The target is hemerythrin from Ferrovibrio sp.

Target sequence: MNSMTMCRCATLETIDVRFLAQGIRNALILGNTVRLMPGQAFLFVSDRDPKPFFYQLKNGFPGIFRWDYLGQGPDIWQICITRIAT

Starting nanobody, numbered sequentially along the chain: QVQLQESGGGLVQAGGSLRLSCAASGSISKYDFRGWYRQAPGKQRELLASIDNEGIIIYADSVKDRFTISRDNAKNTVYLQINSLKPEDTAVYYCNSFQLDFDGDLLPYWGQGTQVTVSS

This is the structural model for those sequences.
Amino acid sequence: MNSMTMCRCATLETIDVRFLAQGIRNALILGNTVRLMPGQAFLFVSDRDPKPFFYQLKNGFPGIFRWDYLGQGPDIWQICITRIAT
Amino acid sequence: QVQLQESGGGLVQAGGSLRLSCAASGSISKYDFRGWYRQAPGKQRELLASIDNEGIIIYADSVKDRFTISRDNAKNTVYLQINSLKPEDTAVYYCNSFQLDFDGDLLPYWGQGTQVTVSS
């Protein structure tokens, strides 16, 4: 699925984690997330709903990031993670 | 499993500075985010700053001009320099470690907190 609509900000970098073990995929997602500048976003593609990880991320960094589902499975999940501009 | 010990709190005059320290023992994750949070009486705990093993830093906007976080990996210690202190900064300051485990869970470990009291 192509991203035809940008997340609200500038540059979309797409990271495909579908074939990575859970620890490696969450490490890659986390690494890209914490490097976002305010207002920046990236898109990742997963083979499962990452919602449990997003709650953990919200617990550690409340109010810092937002995620939007662009595709909701069942086979392909597309999520945009944005660093909230304040 | 991991234990955090905060130090450096105390009573300080307005306009003063403190350096808080958070020493970790037993921390083994290469994805360790050490953060400082504070909780004033009657308020919710708020994130102030976080720093990972590689030096990636996130500040809350409310403190980014006065607070500086740093990390000494050789000592497993994270510091928070708090400058130009105001009575409103009076709170219990908590160190936290968020570690990514092998299963991909981001798990929290909290210190017991250190009191900072700023007098007028």

Nothing here has been measured: the structures and all changes in binding are computed predictions.

## Variant 1: CDR1

The binder's S29 and D32 make no lasting contact with the target. What do the replacements S29P and D32N do?

Prediction: Affinity rises, and this becomes the working design. Neither new residue engages the target, so contacts do not explain the gain. Proline may steady the loop.

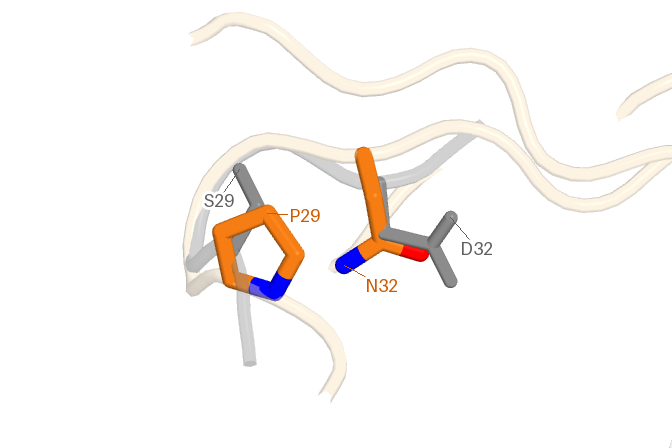
S29P and D32N, with no target residue near enough to draw; close-ups show old side chains gray, new ones orange and target residues blue. The close-ups each come from a single predicted structure, whose polar contacts are dashed; a bond that most other predictions lack is treated as absent in the text.

## Variant 2: CDR2 and CDR3

The binder's F98 rests against target N59 and G60, and its L100 against N26 and A27. S50 and L107 graze target F61 and Q56, respectively. How does S50G, F98E, L100F, L107R fare?

Prediction: Affinity falls steeply, and no reliable pose emerges. Burying a charge in place of the F98 ring could be costly.

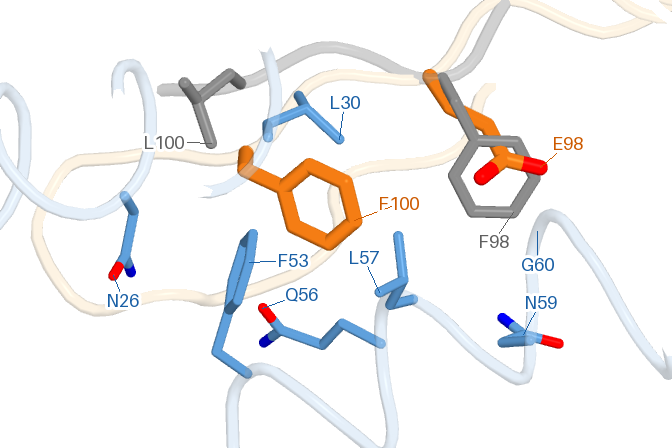
L100F and F98E overlaid on the earlier pose, near target N26, L30, N59 and G60.

## Variant 3: Three aliphatic residues

The binder's I58 meets target V34, F61, I64 and F65. L100 meets target N26 and A27, while L106 lies against L30, Q56 and L57 and hydrogen-bonds to Q56 through its backbone. What follows from I58F, L100F and L106S?

Prediction: Affinity falls. The pose shifts, with F100 reaching target L30, F53 and F61, and F58 trading V34 and F65 for R83. S106 only skims the target, and binder E54 loses its salt bridge to target R35. The new contacts apparently cannot repay these losses.

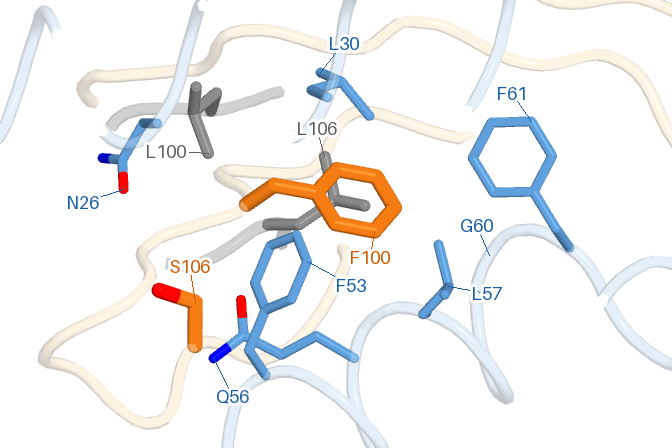
L100F and L106S near target N26, L30, F53 and Q56.

## Variant 4: Around target F61

The binder's F33 nestles against target L30, V34 and F61, S50 brushes F61, and F98 covers N59 and G60. What happens with F33W, S50V and F98V?

Prediction: There is a large fall in affinity. W33 keeps the same partners, V50 makes little contact, and V98 meets target G60 and F61. Binder Y37 loses its hydrogen bond to the target's G60 backbone, and binder L47 leaves F61, suggesting that the reshaped surface seats the framework poorly.

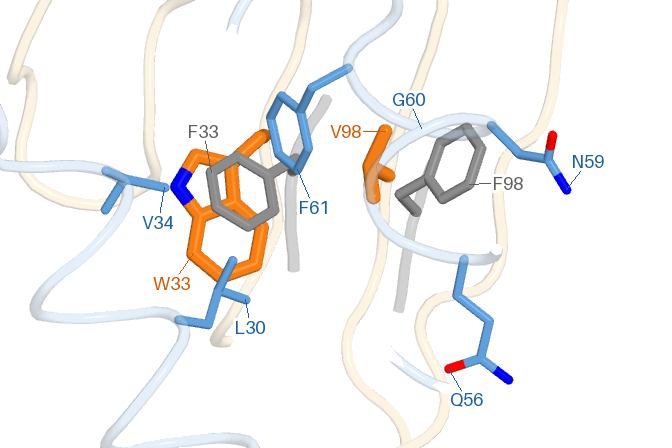
F33W and F98V near target L30, V34, G60 and F61.

## Variant 5: Glycines and a proline

The binder's E54 forms a salt bridge with target R35, and its I56 leans on V34 and R35. F98 and L100 cover target N59/G60 and N26/A27. What is the effect of E54D, I56P, F98G and L100G?

Prediction: Affinity drops sharply, with no dependable pose. The glycines remove substantial nonpolar surface, and proline may distort CDR2.

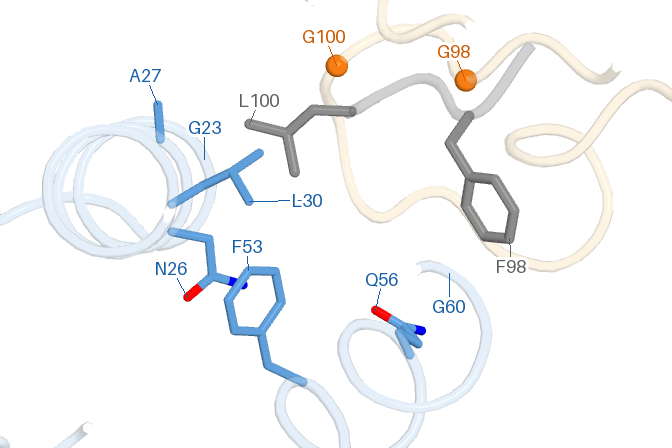
L100G and F98G overlaid on the earlier pose, near target N26, A27 and G60.

## Variant 6: Around target V34

The binder's F33 touches target L30, V34 and F61, and its I56 touches V34 and R35. How do F33V and I56D change things?

Prediction: Affinity falls a long way, and the binder's placement is uncertain. Aspartate might pair with target R35, but would probably be a poor neighbour for nonpolar V34.

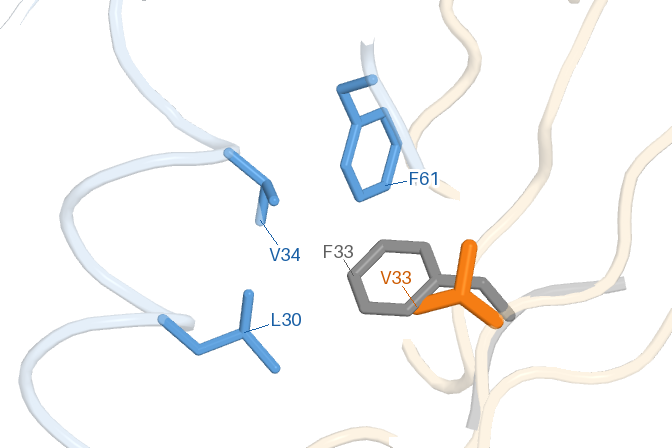
F33V overlaid on the earlier pose, near target L30, V34 and F61.

## Variant 7: Positions 58, 100 and 103

The binder's I58 sits among target V34, F61, I64 and F65, L100 lies on N26 and A27, and D103 skims Q22 and G23. What about I58D, L100V and D103E?

Prediction: A steep fall in affinity follows, without a trustworthy pose. One likely cost is stripping water from D58 to put it in a hydrophobic patch.

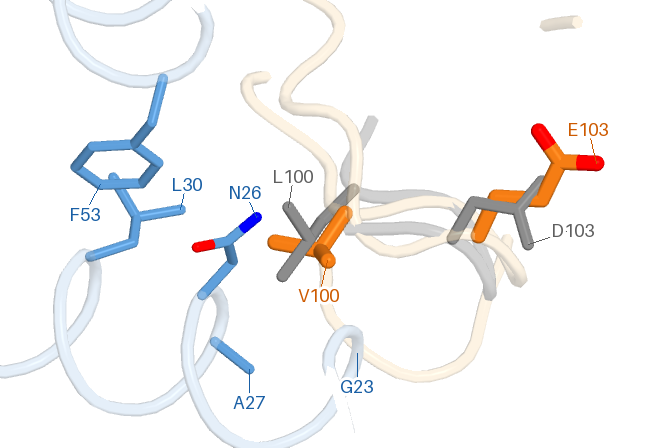
L100V and D103E near target G23, N26 and A27.

## Variant 8: Along CDR3

The binder's G104 and L106 make backbone hydrogen bonds to target N26 and Q56, and L106 also contacts L30 and L57. S50 and F102 graze target F61 and G23. What comes of S50G, F102L, G104R and L106I?

Prediction: Affinity is far lower, and the pose is unresolved. Glycine permits backbone angles that arginine disfavors, so the loop may lose its shape.

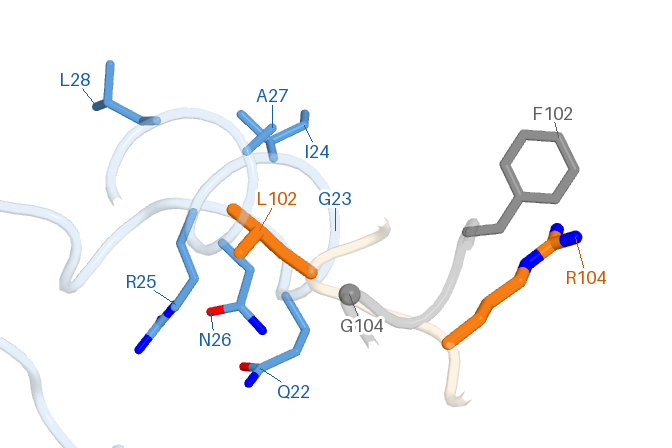
F102L and G104R overlaid on the earlier pose, near target Q22, G23 and N26.

## Variant 9: Polar side chains

The binder's E54 pairs with target R35. L100 contacts target N26 and A27, D103 brushes Q22 and G23, and the G104 backbone bonds to N26. How does E54D, L100N, D103Q, G104H compare?

Prediction: Affinity falls heavily, and no convincing pose appears. A shorter acid, a lost leucine and a lost glycine could each contribute.

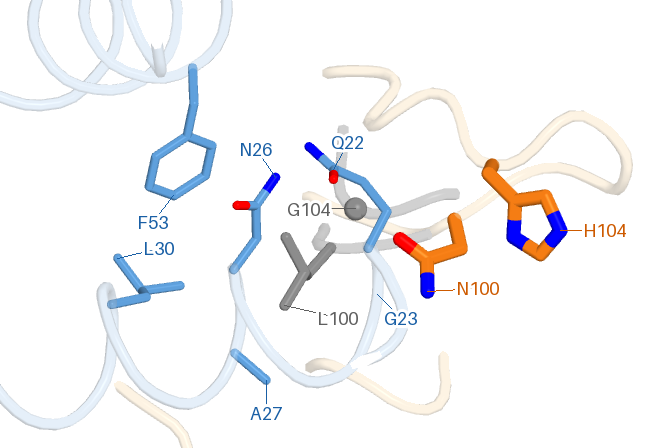
L100N and G104H overlaid on the earlier pose, near target N26, A27 and L30.

## Variant 10: Two hydroxyl groups

The binder's I56 contacts target V34 and R35, and its F98 contacts N59 and G60. What do I56Y and F98T bring?

Prediction: They bring a large fall in affinity and no settled pose. Threonine probably cannot fill the space left by the F98 ring, though the pair's effects cannot be separated.

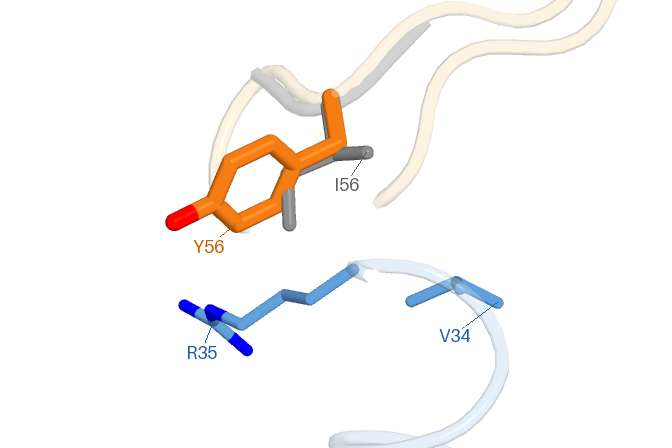
I56Y overlaid on the earlier pose, near target V34 and R35.

## Variant 11: Added nonpolar surface

The binder's D52 grazes target V34, I58 meets V34, F61, I64 and F65, and D105 hydrogen-bonds to Q56. Where do D52F, I58F and D105V lead?

Prediction: Affinity plunges, leaving the pose in doubt. The added rings may crowd CDR2, and valine cannot make the side-chain hydrogen bonds of aspartate.

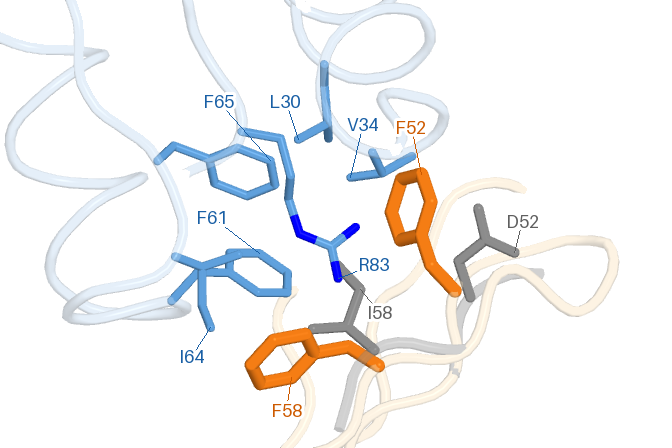
I58F and D52F overlaid on the earlier pose, near target V34, F61, I64 and F65.

## Variant 12: All three loops

The binder's F33 lies against target L30, V34 and F61, E54 pairs with R35, and G104 bonds to N26. What results from F33Y, E54K and G104H?

Prediction: Affinity falls greatly, with no credible pose. Lysine would face the like-charged target R35, so repulsion is one plausible cause.

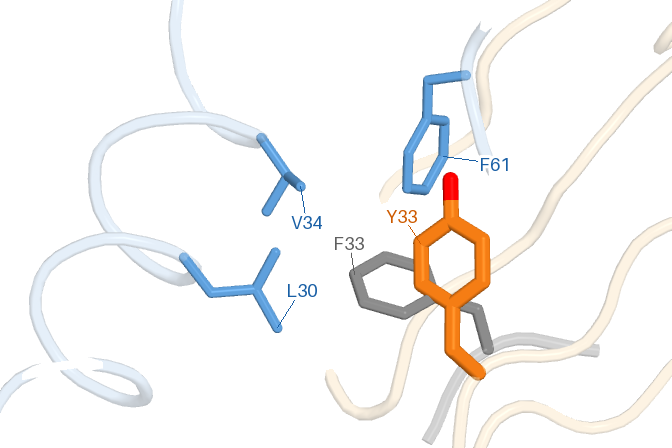
F33Y overlaid on the earlier pose, near target L30, V34 and F61.

## Variant 13: Positions 33 and 103

The binder's F33 contacts target L30, V34 and F61, while D103 only skirts Q22 and G23. How do F33L and D103S fare?

Prediction: Affinity again falls sharply, and the binder cannot be placed reliably. Lost contact with target F61 might matter, but the cause is unclear.

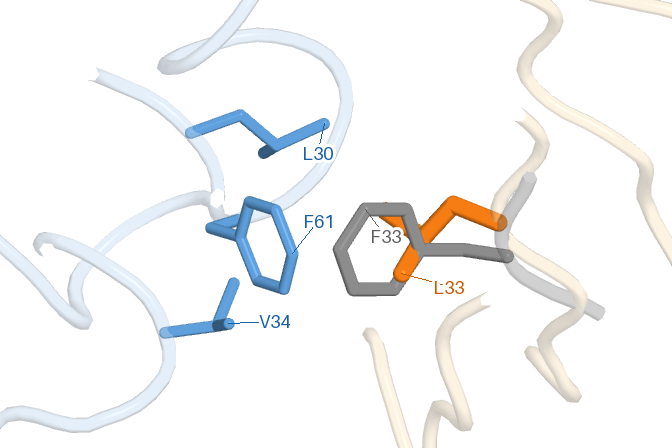
F33L near target L30, V34 and F61.

## Variant 14: Moving the rings

The binder's F33 meets target L30, V34 and F61, I56 meets V34 and R35, F98 meets N59 and G60, and P108 brushes N59. What happens with F33V, I56Y, F98L and P108N?

Prediction: The fall in affinity is large. V33 keeps the old partners, Y56 rests on target R35, L98 moves to F61, and N108 makes little contact. Binder I58 loses target F61 and I64, suggesting a looser fit over that hydrophobic patch.

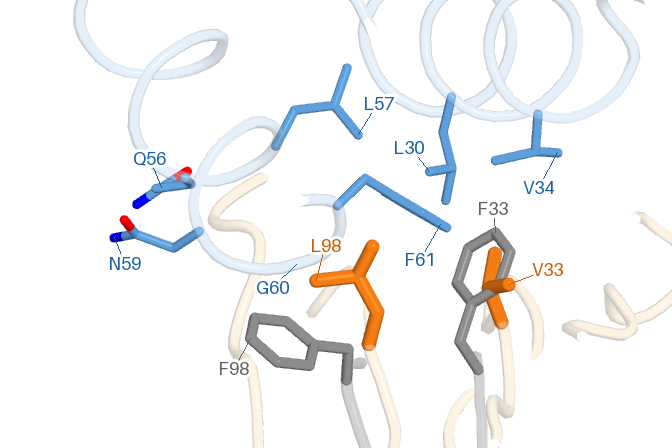
F98L and F33V near target L30, V34, G60 and F61.

## Variant 15: Positions 52 and 100

The binder's D52 lightly touches target V34, and its L100 rests on N26 and A27. What do D52L and L100V do?

Prediction: Affinity drops steeply, without a dependable pose. Valine may fit the target helix less well than leucine, and L52 removes an acid near target R35.

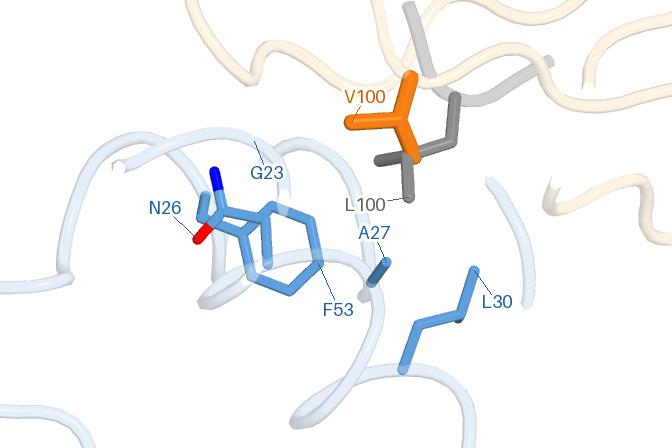
L100V near target N26, A27 and L30.

## Variant 16: CDR1 and the CDR3 tip

The binder's F33 touches target L30, V34 and F61, F102 grazes G23, and the G104 backbone bonds to N26. What follows from F33I, F102Q and G104P?

Prediction: Affinity ends up far lower. I33 retains only target V34. P104 meets target Q22, and the backbone bond to N26 passes to Q102. Proline has no backbone NH and restricts the chain, so it may force a less favorable turn.

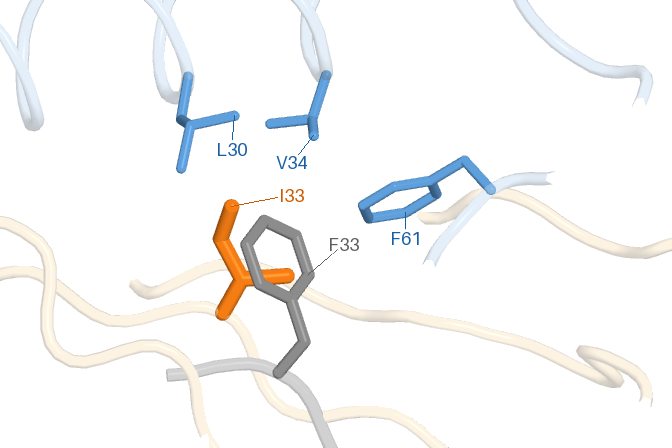
F33I near target L30, V34 and F61.

## Variant 17: Positions 30, 33 and 108

The binder's K30 has no lasting target contact, F33 meets target L30, V34 and F61, and P108 brushes N59. How does K30S, F33V, P108W compare?

Prediction: Affinity rises, making this the working design. S30 stays clear of the target, V33 keeps target L30 and V34, and W108 lies against G60 and F61. Binder Y31 and Y37 gain contacts, although I56 loses target V34. F33V also appears in variants 6 and 14, so context matters: tryptophan plausibly takes over the covering of target F61.

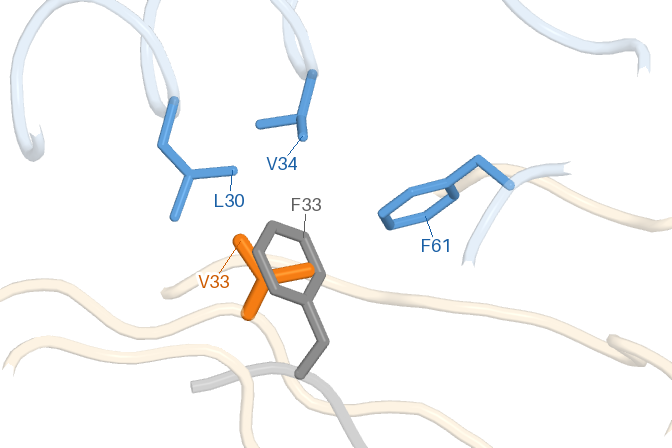
F33V near target L30, V34 and F61.

## Variant 18: Exchanges in each loop

The binder's Y31 now contacts target L30 and G31, I56 skims V34 and R35, L107 skims Q56, and F102 has no lasting contact. What comes of Y31L, I56Y, F102W and L107V?

Prediction: Affinity rises, and all four replacements are carried forward. L31 meets target A27 and L30, while W102 and V107 remain peripheral. Y56 lies against target R35, which also gains a hydrogen bond from binder N53. An aromatic ring suits arginine's flat, charged group, but I56Y accompanies falls in variants 10 and 14, so it cannot take sole credit.

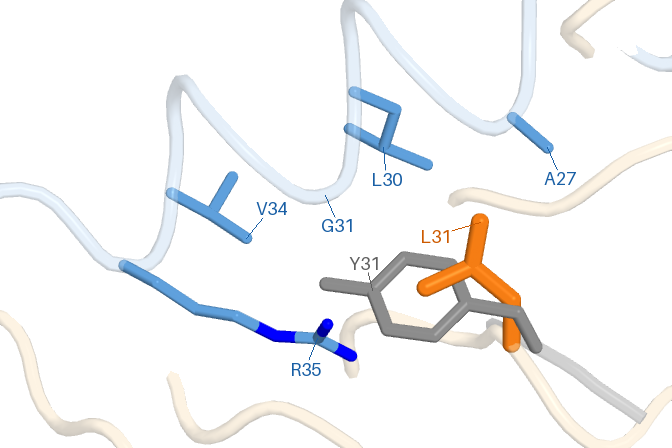
Y31L near target A27, L30 and G31.

## What the target wants

Variant 18 is the best design, with a confidently modelled interface and predicted affinity far above the start.

Its sequence: QVQLQESGGGLVQAGGSLRLSCAASGSIPSLNVRGWYRQAPGKQRELLASIDNEGYIIYADSVKDRFTISRDNAKNTVYLQINSLKPEDTAVYYCNSFQLDWDGDLVWYWGQGTQVTVSS

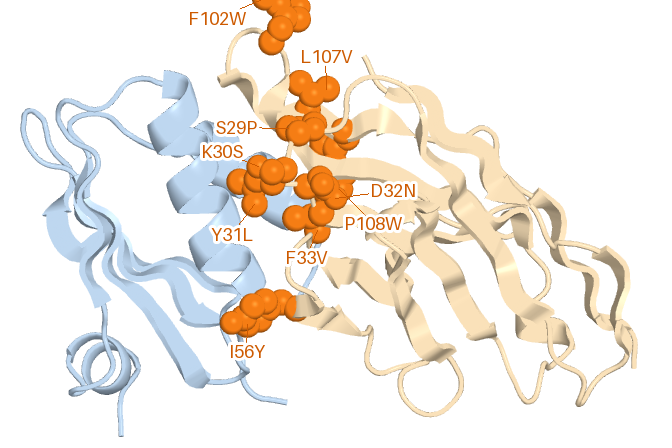
The whole complex, with the target pale blue, the binder pale orange and side chains that differ from the start as orange spheres.

The predictions favor nonpolar cover for the target's helical A27, L30, V34 and F53 and for nearby F61, I64 and F65. The binder supplies aliphatic side chains at L31, V33, L47, I58, L100 and L106, and rings at F98 and W108. The small V33 is favored only in designs that also carry W108.

Polar contacts complete the modelled fit. Target R35 takes salt bridges from binder D52 and E54, a hydrogen bond from N53 and contact from the Y56 ring. The backbones of binder G104 and L106 bond to target N26 and Q56, and binder Y37 bonds to the target's G60 backbone.

The predictions argue against charges in the hydrophobic patch, a positive residue facing target R35, shrinking binder F98, and replacing binder I58, L100 or G104. Every variant combines replacements, so these preferences are inferences from groups of changes.